# Redesigning an antibody Fv against S-adenosylmethionine decarboxylase proenzyme

The target is bacterial S-adenosylmethionine decarboxylase proenzyme: MAKKFLGIHVIAELHGCNPEILNNPELITQILLKAAKDAKVTVVDYITKKFEPQGVSAVVVISESHITIHTWPEIEYAALDFYTCGEEDPEKAVREIAKDLGTREMTIFKATRGNINKIKKILKQKRENGEDGKNETRAKQIQVLL

The starting Fv, numbered sequentially along each chain (H: heavy, L: light, target residues unprefixed), is: VH: QVQLVQSGAEVKKPGSSVKVSCKASGGNIIYLPISWVRQAPGQGLEWMGWILSFLDTTNYAQKFQGRVIITADESSNTAYMELNSLKSEDTAVYYCAKASYLEDENGEFAKNINLDIWGQGTMVTVSS VL: DIVLTQTPLSLPVSLGDQASISCRSSQSLLSIFGNNPLHWYLQKPGQSPKLLIYKASNRFSGVPDRFSGSGSGTDFTLKISRVEAEDLGVYFCSQGGFDMPFTFGAGTKLELK

Co-folded model of the target and the binder:
């Protein structure tokens, strides 16, 4: 049916996490990959970096978008985001990650991205301004998403 | 450093099962991804599956689906591989090995799992 | 499954020779981050395999610098600049990720002439 948005973005503040897990790049990577598998998204690639004296950043690229995390073991904090294109809400996967990190308190922000009504309005405004002929290829690509 | 020590050689009849143990020291087994690899006499290496107990994750090679069970026990710090419905072609040395990501010179870990620490191997002979 | 084809299957050498072993993958292994997850193992007679090279070109800890790995995508090479007696055995290339099965080449036996 008609889409209202292109994707769902969950952003989480994870507090009171286990600092030994937060400083372990292998476990961080495995936790994100398990969450992707359980969310039934297709993993394309992933990369992880460990910082000195501590802390880990990881990115998992999925066919639909991404999962990222950055950890501060010294303050037991992790910044996590999970963006999906489509109707599957990544919140359950974010809560699974939080559990595996030993998170004691979590704040979740959820946003829809790519508001279709706004996109349609911008495309309509372009046609009314007489720009449709020269920008038609880009407009057709967006119309496929509508 | 992690070390892996396996159980001793076994002789089995066709149709039976074998359970090989792999005891870890220098690390907690539940955080160690453990693979099982076998090698028939004079042959190459064949991956069977792996476990990461901390996340309740197991993966089996398609060839062994339904015949292999890989488990780990935290209290004994030991991983196990059980192979059922044994056939003569299952005669092989069975290895456990620790899978890991290894950091490169730029401090990056990538989509690479390699087997950096191996057990000594367990000979399983299947004969009638 | 990704198939790894090693050549040659047997490589007779004299000590001090240079040796070169090839591994060809049925699909490109090059990741979008520019990594080649192709690894090399040495199995000496009577021993378990040991990791030699990881990510195509990185020597594992304790591996002498006479070993070098190179290649990208589908074609990979292991070179030994000067073969010593301790280098004799079977060399395997491998690939595998968290979400896919490990596969191994058939092996290359490095042996004395």
């Amino acid at each position: 049916m008609a889409k209202k948005f292109l994707g769902i973005h969950v952003i989480a503040e994870l507090h009171g996490c286990n600092p030994e897990i937060l400083n372990n790049p292998e476990l961080i990577t495995q936790i994100l990959l398990k969450a992707a598998k359980d969310a039934k998204v297709t993993v394309v690639d992933y990369i992880t970096k460990k910082f000195e004296p501590q802390g880990v950043s990881a990115v998992v690229v999925i066919s639909e978008s991404h999962i990222t995390i950055h950890t501060w073991p010294e303050i037991e904090y992790a910044a996590l985001d999970f963006y999906t294109c489509g109707e599957e809400d990544p919140e359950k996967a974010v809560r699974e990650i939080a559990k595996d990190l030993g998170t004691r308190e979590m704040t979740i922000f959820k946003a829809t991205r790519g508001n279709i009504n706004k996109i349609k309005k911008i495309l309509k405004q372009k046609r009314e301004n007489g720009e449709d002929g020269k920008n038609e290829t880009r407009a057709k690509q967006i119309q496929v998403l509508l | 450093q992690v070390q892996l020590v396996q159980s001793g050689a076994e002789v089995k009849k066709p149709g039976s099962s074998v359970k090989v143990s792999c005891k870890a020291s220098g690390g907690n087994i539940i955080y160690l991804p453990i693979s099982w690899v076998r090698q028939a006499p004079g042959q190459g290496l064949e991956w069977m599956g792996w476990i990461l107990s901390f996340l309740d994750t197991t993966n089996y090679a398609q060839k062994f689906q339904g015949r292999v069970i890989i488990t780990a026990d935290e209290s004994s710090n030991t991983a196990y591989m059980e192979l059922n419905s044994l056939k003569s072609e299952d005669t092989a040395v069975y290895y456990c090995a620790k899978a890991s990501y290894l950091e490169d010179e730029n401090g990056e870990f990538a989509k690479n799992i390699n087997l950096d620490i191996w057990g000594q191997g367990t000979m399983v002979t299947v004969s009638s | 499954d990704i198939v790894l084809t090693q050549t040659p299957l047997s490589l007779p050498v004299s000590l001090g020779d240079q040796a070169s072993i090839s591994c060809r993958s049925s699909q490109s292994l090059l990741s979008i981050f520019g990594n080649n997850p192709l690894h090399w193992y040495l199995q000496k007679p009577g021993q378990s395999p040991k990791l030699l090279i990881y990510k195509a070109s990185n020597r594992f800890s304790g591996v002498p610098d006479r070993f070098s790995g190179s290649g990208s995508g589908t074609d990979f090479t292991l070179k030994i600049s000067r073969v010593e007696a301790e280098d004799l055995g079977v060399y395997f290339c491998s690939q595998g990720g968290f979400d896919m099965p490990f596969t191994f080449g058939a092996g290359t036996k490095l042996e004395l002439k």

Every structure and effect on binding here is a computed prediction, plausible perhaps, but never measured.

## Variant 1: H:N112G

H:N112, in CDR-H3, only grazes the target's Y46. Introduced into the starting sequence, H:N112G produces a predicted gain in binding and is carried forward.

The glycine hardly touches Y46 either, but L:D99 now lies against that tyrosine and hydrogen-bonds to it. Removing the side chain probably gives the surrounding loops room to settle around Y46.

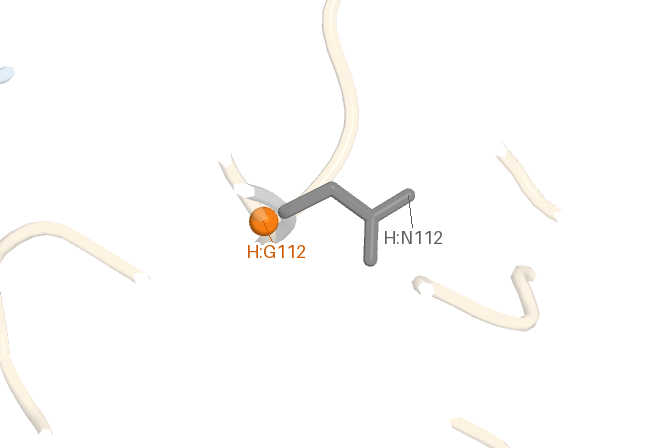
H:N112G, with the old side chain gray and the new residue orange; target residues, blue in these close-ups, are too distant to be drawn here. In every panel, a dashed line is a polar contact in that particular model; the description keeps to bonds found in a majority of the models.

## Variant 2: L:F33W

L:F33, in CDR-L1, rests on the target's strand residues D45, Y46, I47 and V61. Relative to the parent sequence, L:F33W makes the Fv a poorer predicted binder, so phenylalanine stays.

Tryptophan covers the same patch and adds a hydrogen bond to the Y46 backbone, but the bonds from L:S31 to D45 and L:D99 to Y46 disappear. The larger ring may fit only by displacing its neighbours.

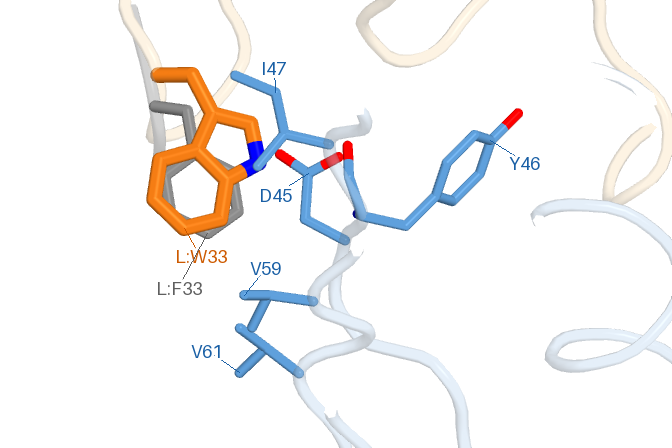
L:F33W with target residues D45, Y46, I47, V59 and V61.

## Variant 3: H:Y31I, H:F109W, L:S31Y and L:N35W

H:Y31 touches L27, while H:F109 lies against P25, T48 and K50 and pairs its backbone with that of T48. L:S31 hydrogen-bonds to D45, and L:N35 brushes I47. The computed effect of the four mutations is unfavorable for binding, and none is kept.

L:W35 gains a hydrogen bond to D45, but L:Y31 lacks the one serine made, and H:W109 loses the backbone pairing. Added bulk plausibly disturbs the fit along this strand, though no single mutation can be blamed.

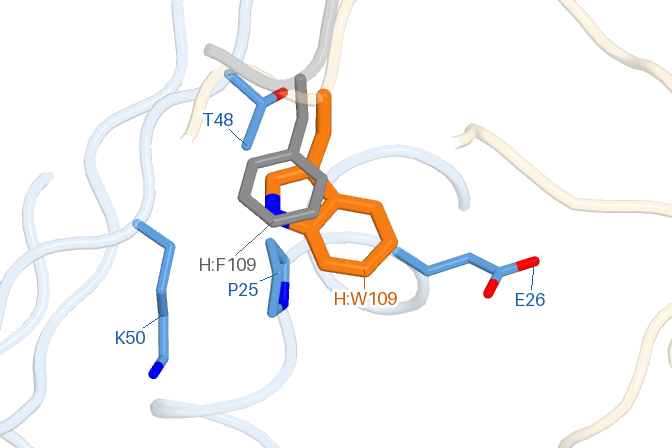
H:F109W with target residues P25, E26, T48 and K50.

## Variant 4: H:L52N and H:T57R

Both CDR-H2 positions face a target helix, where H:L52 leans on Q30 and H:T57 scarcely reaches K34. This variant is predicted to preserve affinity, and the parent sequence stands.

H:N52 hydrogen-bonds to Q30, and H:R57 forms a salt bridge with D38. However, the arginine also sits against the positively charged K34, and L:D99 leaves Y46, so gains and costs may cancel.

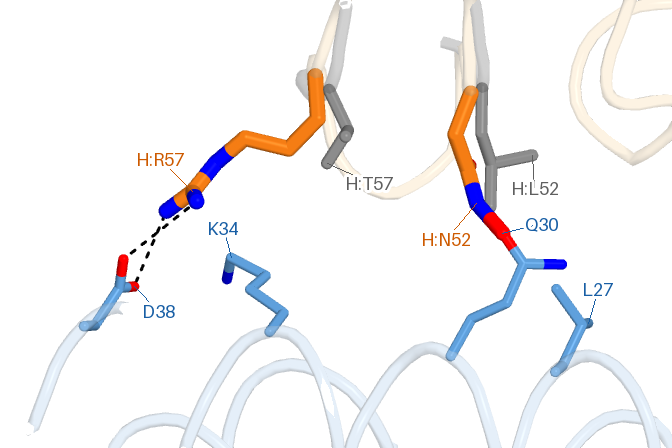
H:T57R and H:L52N with target residues L27, Q30, K34 and D38.

## Variant 5: H:Y31D, H:L55P, H:S100W and L:I32F

H:Y31 covers L27, H:L55 nestles among Q30, I31, K34 and D100, and H:S100 skims E26. L:I32 contacts D45 and V61, with a backbone hydrogen bond to D45. As a result of these mutations, predicted affinity decreases sharply, and the set is dropped.

H:D31 has no stable contact and H:P55 no longer reaches D100, although H:W100 engages E26 and L:F32 adds V44. Lost hydrophobic cover and proline's constraint on CDR-H2 are reasonable suspects, but cannot be separated here.

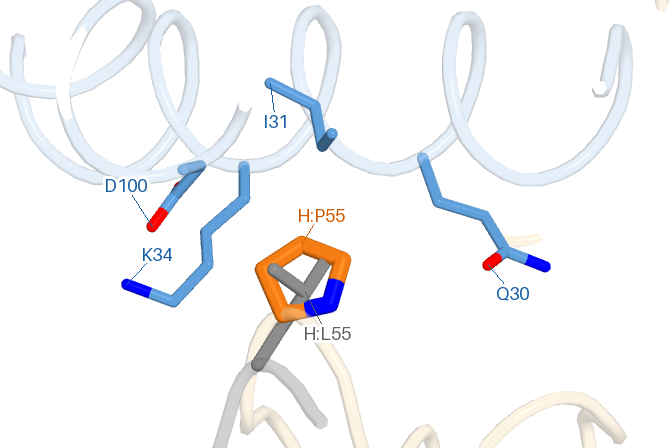
H:L55P with target residues Q30, I31, K34 and D100.

## Variant 6: H:E108R

H:E108, in CDR-H3, lies against I47. With its charge reversed by H:E108R, recognition of the target is expected to continue essentially unaltered, and glutamate remains.

Arginine makes the same contact. Elsewhere, H:S100 and H:Y101 gain hydrogen bonds to E26 while L:D99 lets go of Y46. I47 probably meets the aliphatic stem of either side chain, leaving charge unimportant.

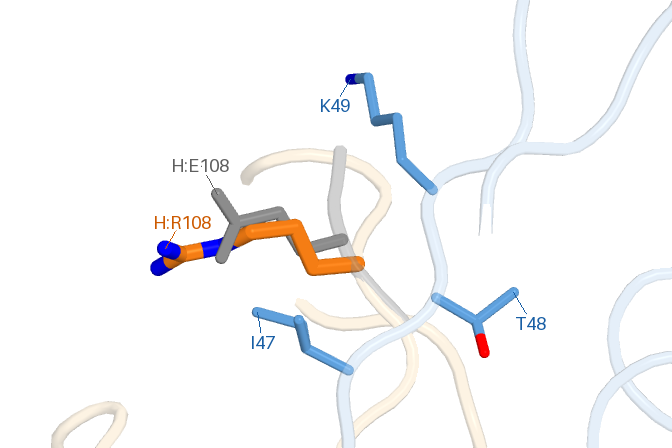
H:E108R with target residues I47, T48 and K49.

## Variant 7: H:F109Y and L:G97D

H:F109 sits among P25, T48 and K50, whereas L:G97, in CDR-L3, has no lasting target contact. Introduced into the parent sequence, the pair produces a gain in modelled binding, and both are carried forward.

H:Y109 keeps the backbone pairing with T48 and trades K50 for E26. L:D97 hydrogen-bonds to Y46, taking over from L:D99, while H:S100 and H:Y101 bond to E26. A carboxylate is a good partner for a tyrosine hydroxyl, but this variant alone cannot apportion the credit.

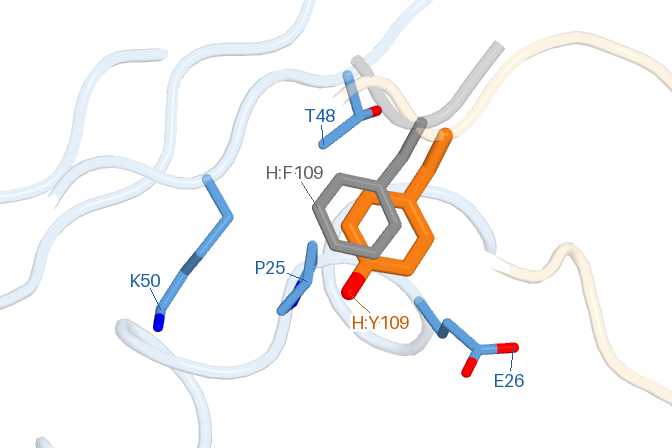
H:F109Y with target residues P25, E26, T48 and K50.

## Variant 8: H:N59A

In the current parent sequence, H:N59 of CDR-H2 hydrogen-bonds to K37. H:N59A makes the Fv a roughly equivalent binder in the prediction and is not adopted.

Alanine loses the contact, and nothing replaces it. A bond to a flexible lysine may be worth little when water can serve as well.

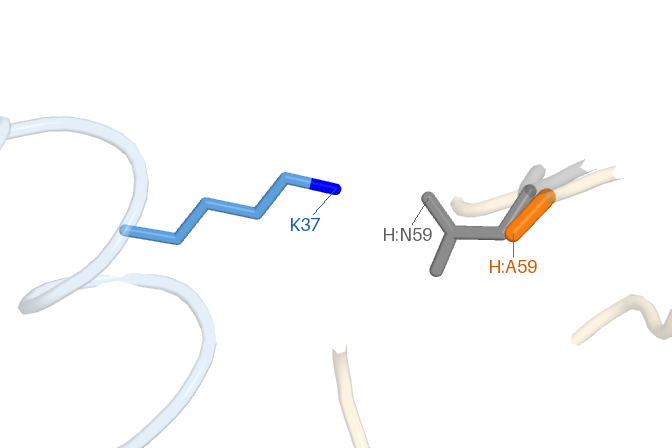
H:N59A with target residue K37.

## Variant 9: H:P33A

H:P33, in CDR-H1, initially touched E26 but by now only brushes Q30. The predicted effect of H:P33A is neutral for binding, so proline stays.

Alanine is just as peripheral. H:Y101 gains a hydrogen bond to Y46, while the H:S100 bond to E26 and a salt bridge from L:D99 to K37 are lost. The proline ring appears dispensable.

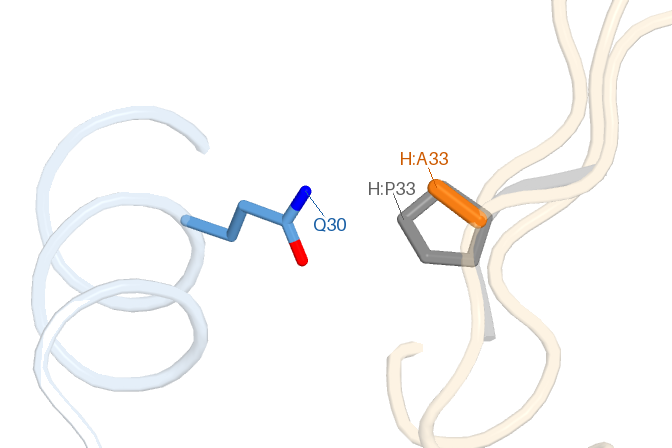
H:P33A with target residue Q30.

## Variant 10: L:F98R

L:F98, in CDR-L3, rests against the helix residues L33 and K34. Variant L:F98R is predicted to enhance affinity and becomes the parent sequence.

Arginine retains those contacts and also reaches Q30, hydrogen-bonding to it; H:Y101 gains a bond to Y46. The long aliphatic stem seems to stand in for the ring while the polar tip satisfies the glutamine, apparently outweighing any repulsion from K34.

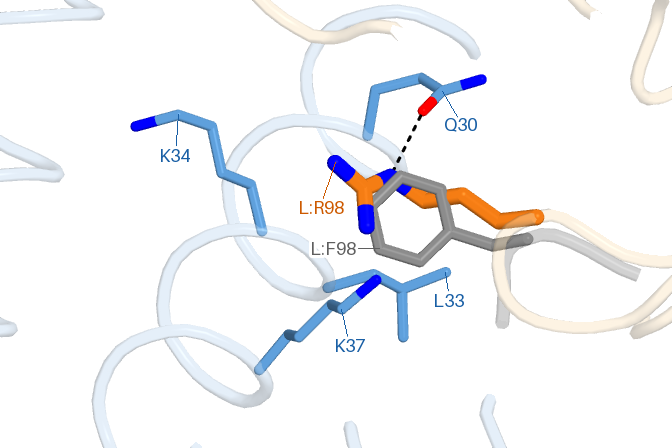
L:F98R with target residues Q30, L33, K34 and K37.

## Variant 11: H:E108I and L:S31T

H:E108 contacts I47, and L:S31 hydrogen-bonds to D45. After both mutations, computed affinity holds, and the parent sequence is unchanged.

H:I108 touches K49 as well as I47, and L:T31 preserves the bond to D45. Each replacement presumably does the old residue's job, with the extra lysine contact adding little.

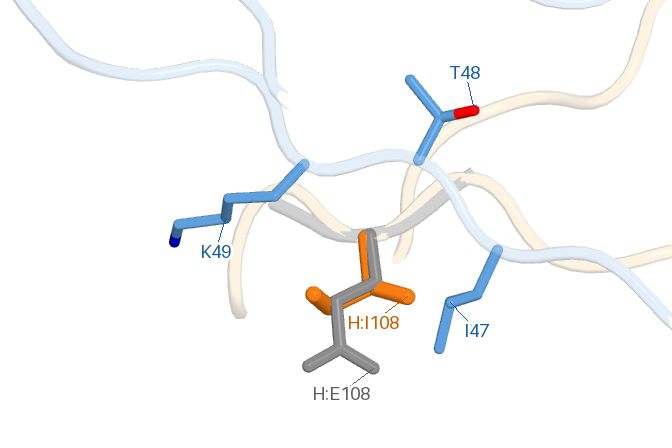
H:E108I with target residues I47, T48 and K49.

## Variant 12: L:D97M

L:D97 sits against Y46 and hydrogen-bonds to it. Should L:D97M be made, recognition of the target is expected to deteriorate, so aspartate is retained.

Methionine finds no stable contact. Y46 also loses its hydrogen bonds with H:Y101 and the H:G112 backbone, and L:R98 loses its bond to Q30. New bonds elsewhere evidently do not compensate. This single mutation suggests that the aspartate organizes a polar network around Y46.

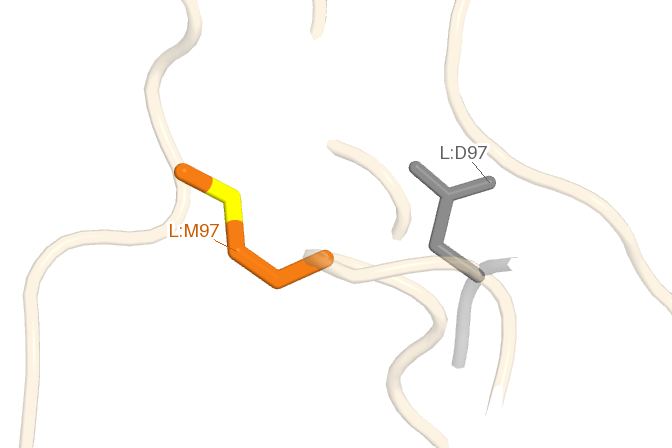
L:D97M, with the old binder laid onto the new pose and no target residue near enough to draw.

## Variant 13: H:L52R, H:F54K, H:L55N and H:Y101H

In CDR-H2, H:L52 touches Q30, H:F54 touches I21, and H:L55 contacts Q30, I31, K34 and D100. H:Y101 spans E26, T29, Q30 and Y46. Introduced together, the mutations produce a large loss in predicted binding and are discarded.

The Fv can no longer be placed reliably on the target, so new contacts cannot be read. Making this largely hydrophobic surface polar and charged probably undoes its grip on the helical face, though the individual contributions are unknown.

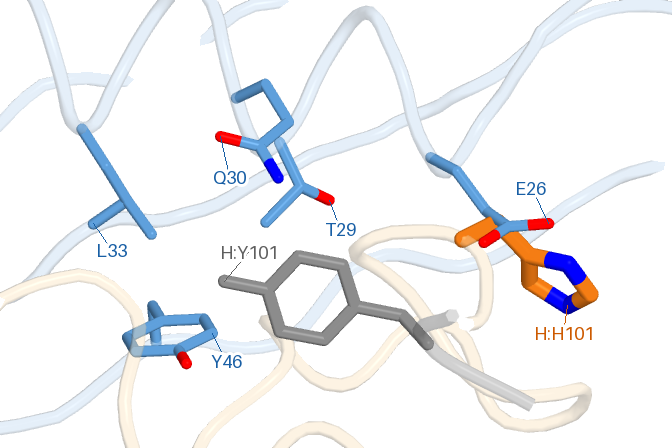
H:Y101H, with the variant laid onto the earlier design's pose, beside target residues E26, T29, Q30, L33 and Y46.

## Variant 14: H:Y31L, H:Y109F, H:G112F and L:R98F

H:Y31 covers L27, and H:Y109 contacts P25, E26 and T48. The H:G112 backbone now bonds to Y46, and L:R98 lies along Q30, L33 and K34. Relative to the parent sequence, these mutations make a far poorer predicted binder, and none is kept.

H:L31 and H:F112 scarcely reach the target. H:F109 retains only P25 and the T48 backbone pairing, and L:F98 touches Q30 without a hydrogen bond. H:K111 does gain a salt bridge to D45. Undoing L:F98R probably accounts for part of the loss, and bulk at H:112 may add to it.

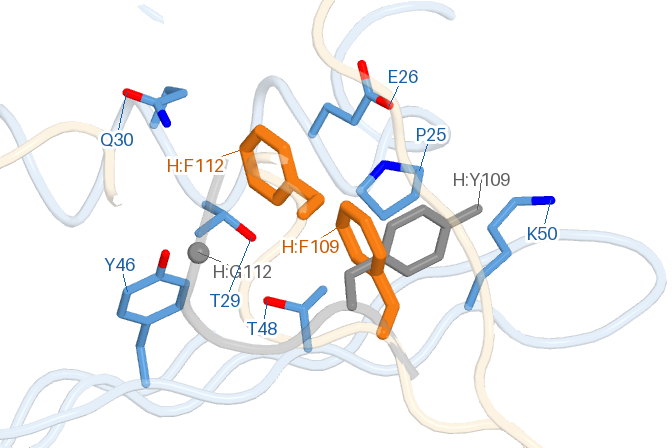
H:Y109F and H:G112F with target residues P25, E26, T29, Q30, Y46, T48 and K50.

## Variant 15: L:S31T

L:S31, the hydrogen-bond partner of D45, is now mutated alone. L:S31T is modelled as affinity-preserving, and serine stays.

Threonine keeps the bond and adds some packing against D45. As in variant 11, the hydroxyl seems to be what counts, with the extra methyl merely tolerated.

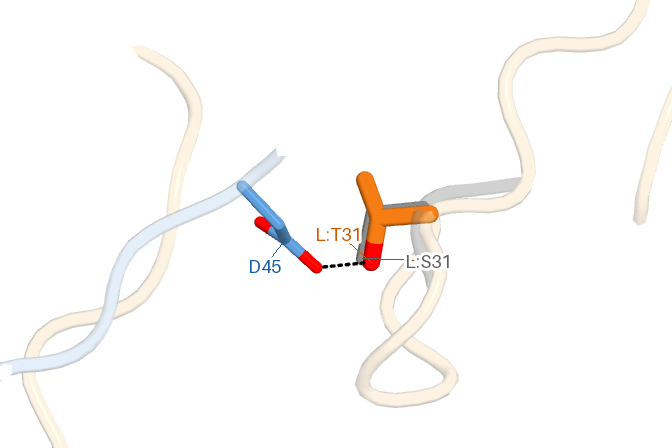
L:S31T with target residue D45.

## Variant 16: H:E103P, H:E108I, H:A110R and H:I113L

All four lie in CDR-H3. H:E103 has no persistent target contact, H:E108 rests on I47, H:A110 grazes Y46 and I47, and H:I113 skims Q30. As a result of these mutations, predicted affinity increases, and all are carried forward.

The new residues touch essentially what the old ones did. H:F54 gains L27 and H:S100 bonds to E26, while H:Y101 loses its bond to Y46, but the same shifts accompanied the neutral variant 11. The contacts therefore do not explain the gain; a better preorganized loop is one possibility.

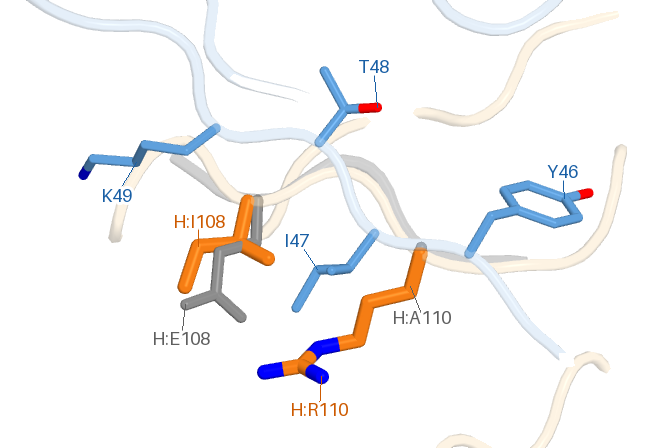
H:E108I and H:A110R with target residues Y46, I47, T48 and K49.

## The final design

Variant 16 is the best overall, carrying H:E103P, H:E108I, H:F109Y, H:A110R, H:N112G, H:I113L, L:G97D and L:F98R. It is predicted to bind far better than the starting Fv, with a confidently modelled interface.

Its sequence is: VH: QVQLVQSGAEVKKPGSSVKVSCKASGGNIIYLPISWVRQAPGQGLEWMGWILSFLDTTNYAQKFQGRVIITADESSNTAYMELNSLKSEDTAVYYCAKASYLPDENGIYRKGLNLDIWGQGTMVTVSS VL: DIVLTQTPLSLPVSLGDQASISCRSSQSLLSIFGNNPLHWYLQKPGQSPKLLIYKASNRFSGVPDRFSGSGSGTDFTLKISRVEAEDLGVYFCSQGDRDMPFTFGAGTKLELK

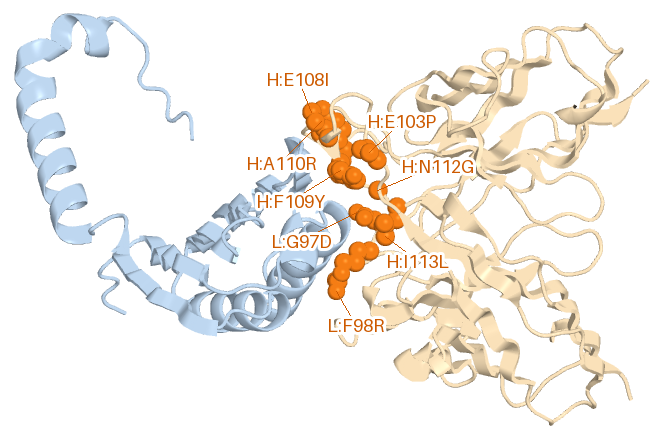
The whole final complex, with the target pale blue, the binder pale orange and side chains that differ from the start as orange spheres.

## What this target wants from a binder

Along the strand from V44 to K50, the predictions favor backbone hydrogen bonds and compact polar partners. Y46 is central, best served by aspartate at L:97 and glycine at H:112. D45 takes a small hydroxyl residue at L:31, with phenylalanine at L:33 covering the adjacent patch. Tyrosine at H:109 suits the site beside P25 and E26 while preserving backbone pairing with T48.

On the helical face, they favor hydrophobic or aromatic residues at H:31, H:54, H:55 and H:101, although that evidence comes from grouped mutations. At L:98 they prefer arginine, which combines packing with a hydrogen bond to Q30. H:33, H:59 and H:108 tolerate the substitutions tried.

The predictions argue against enlarging the CDR-L1 side chains, replacing the Y46-binding aspartate with a hydrophobic residue, or making the helix-facing patch broadly polar. They also give little reward for a new hydrogen bond or salt bridge that comes at the cost of existing contacts.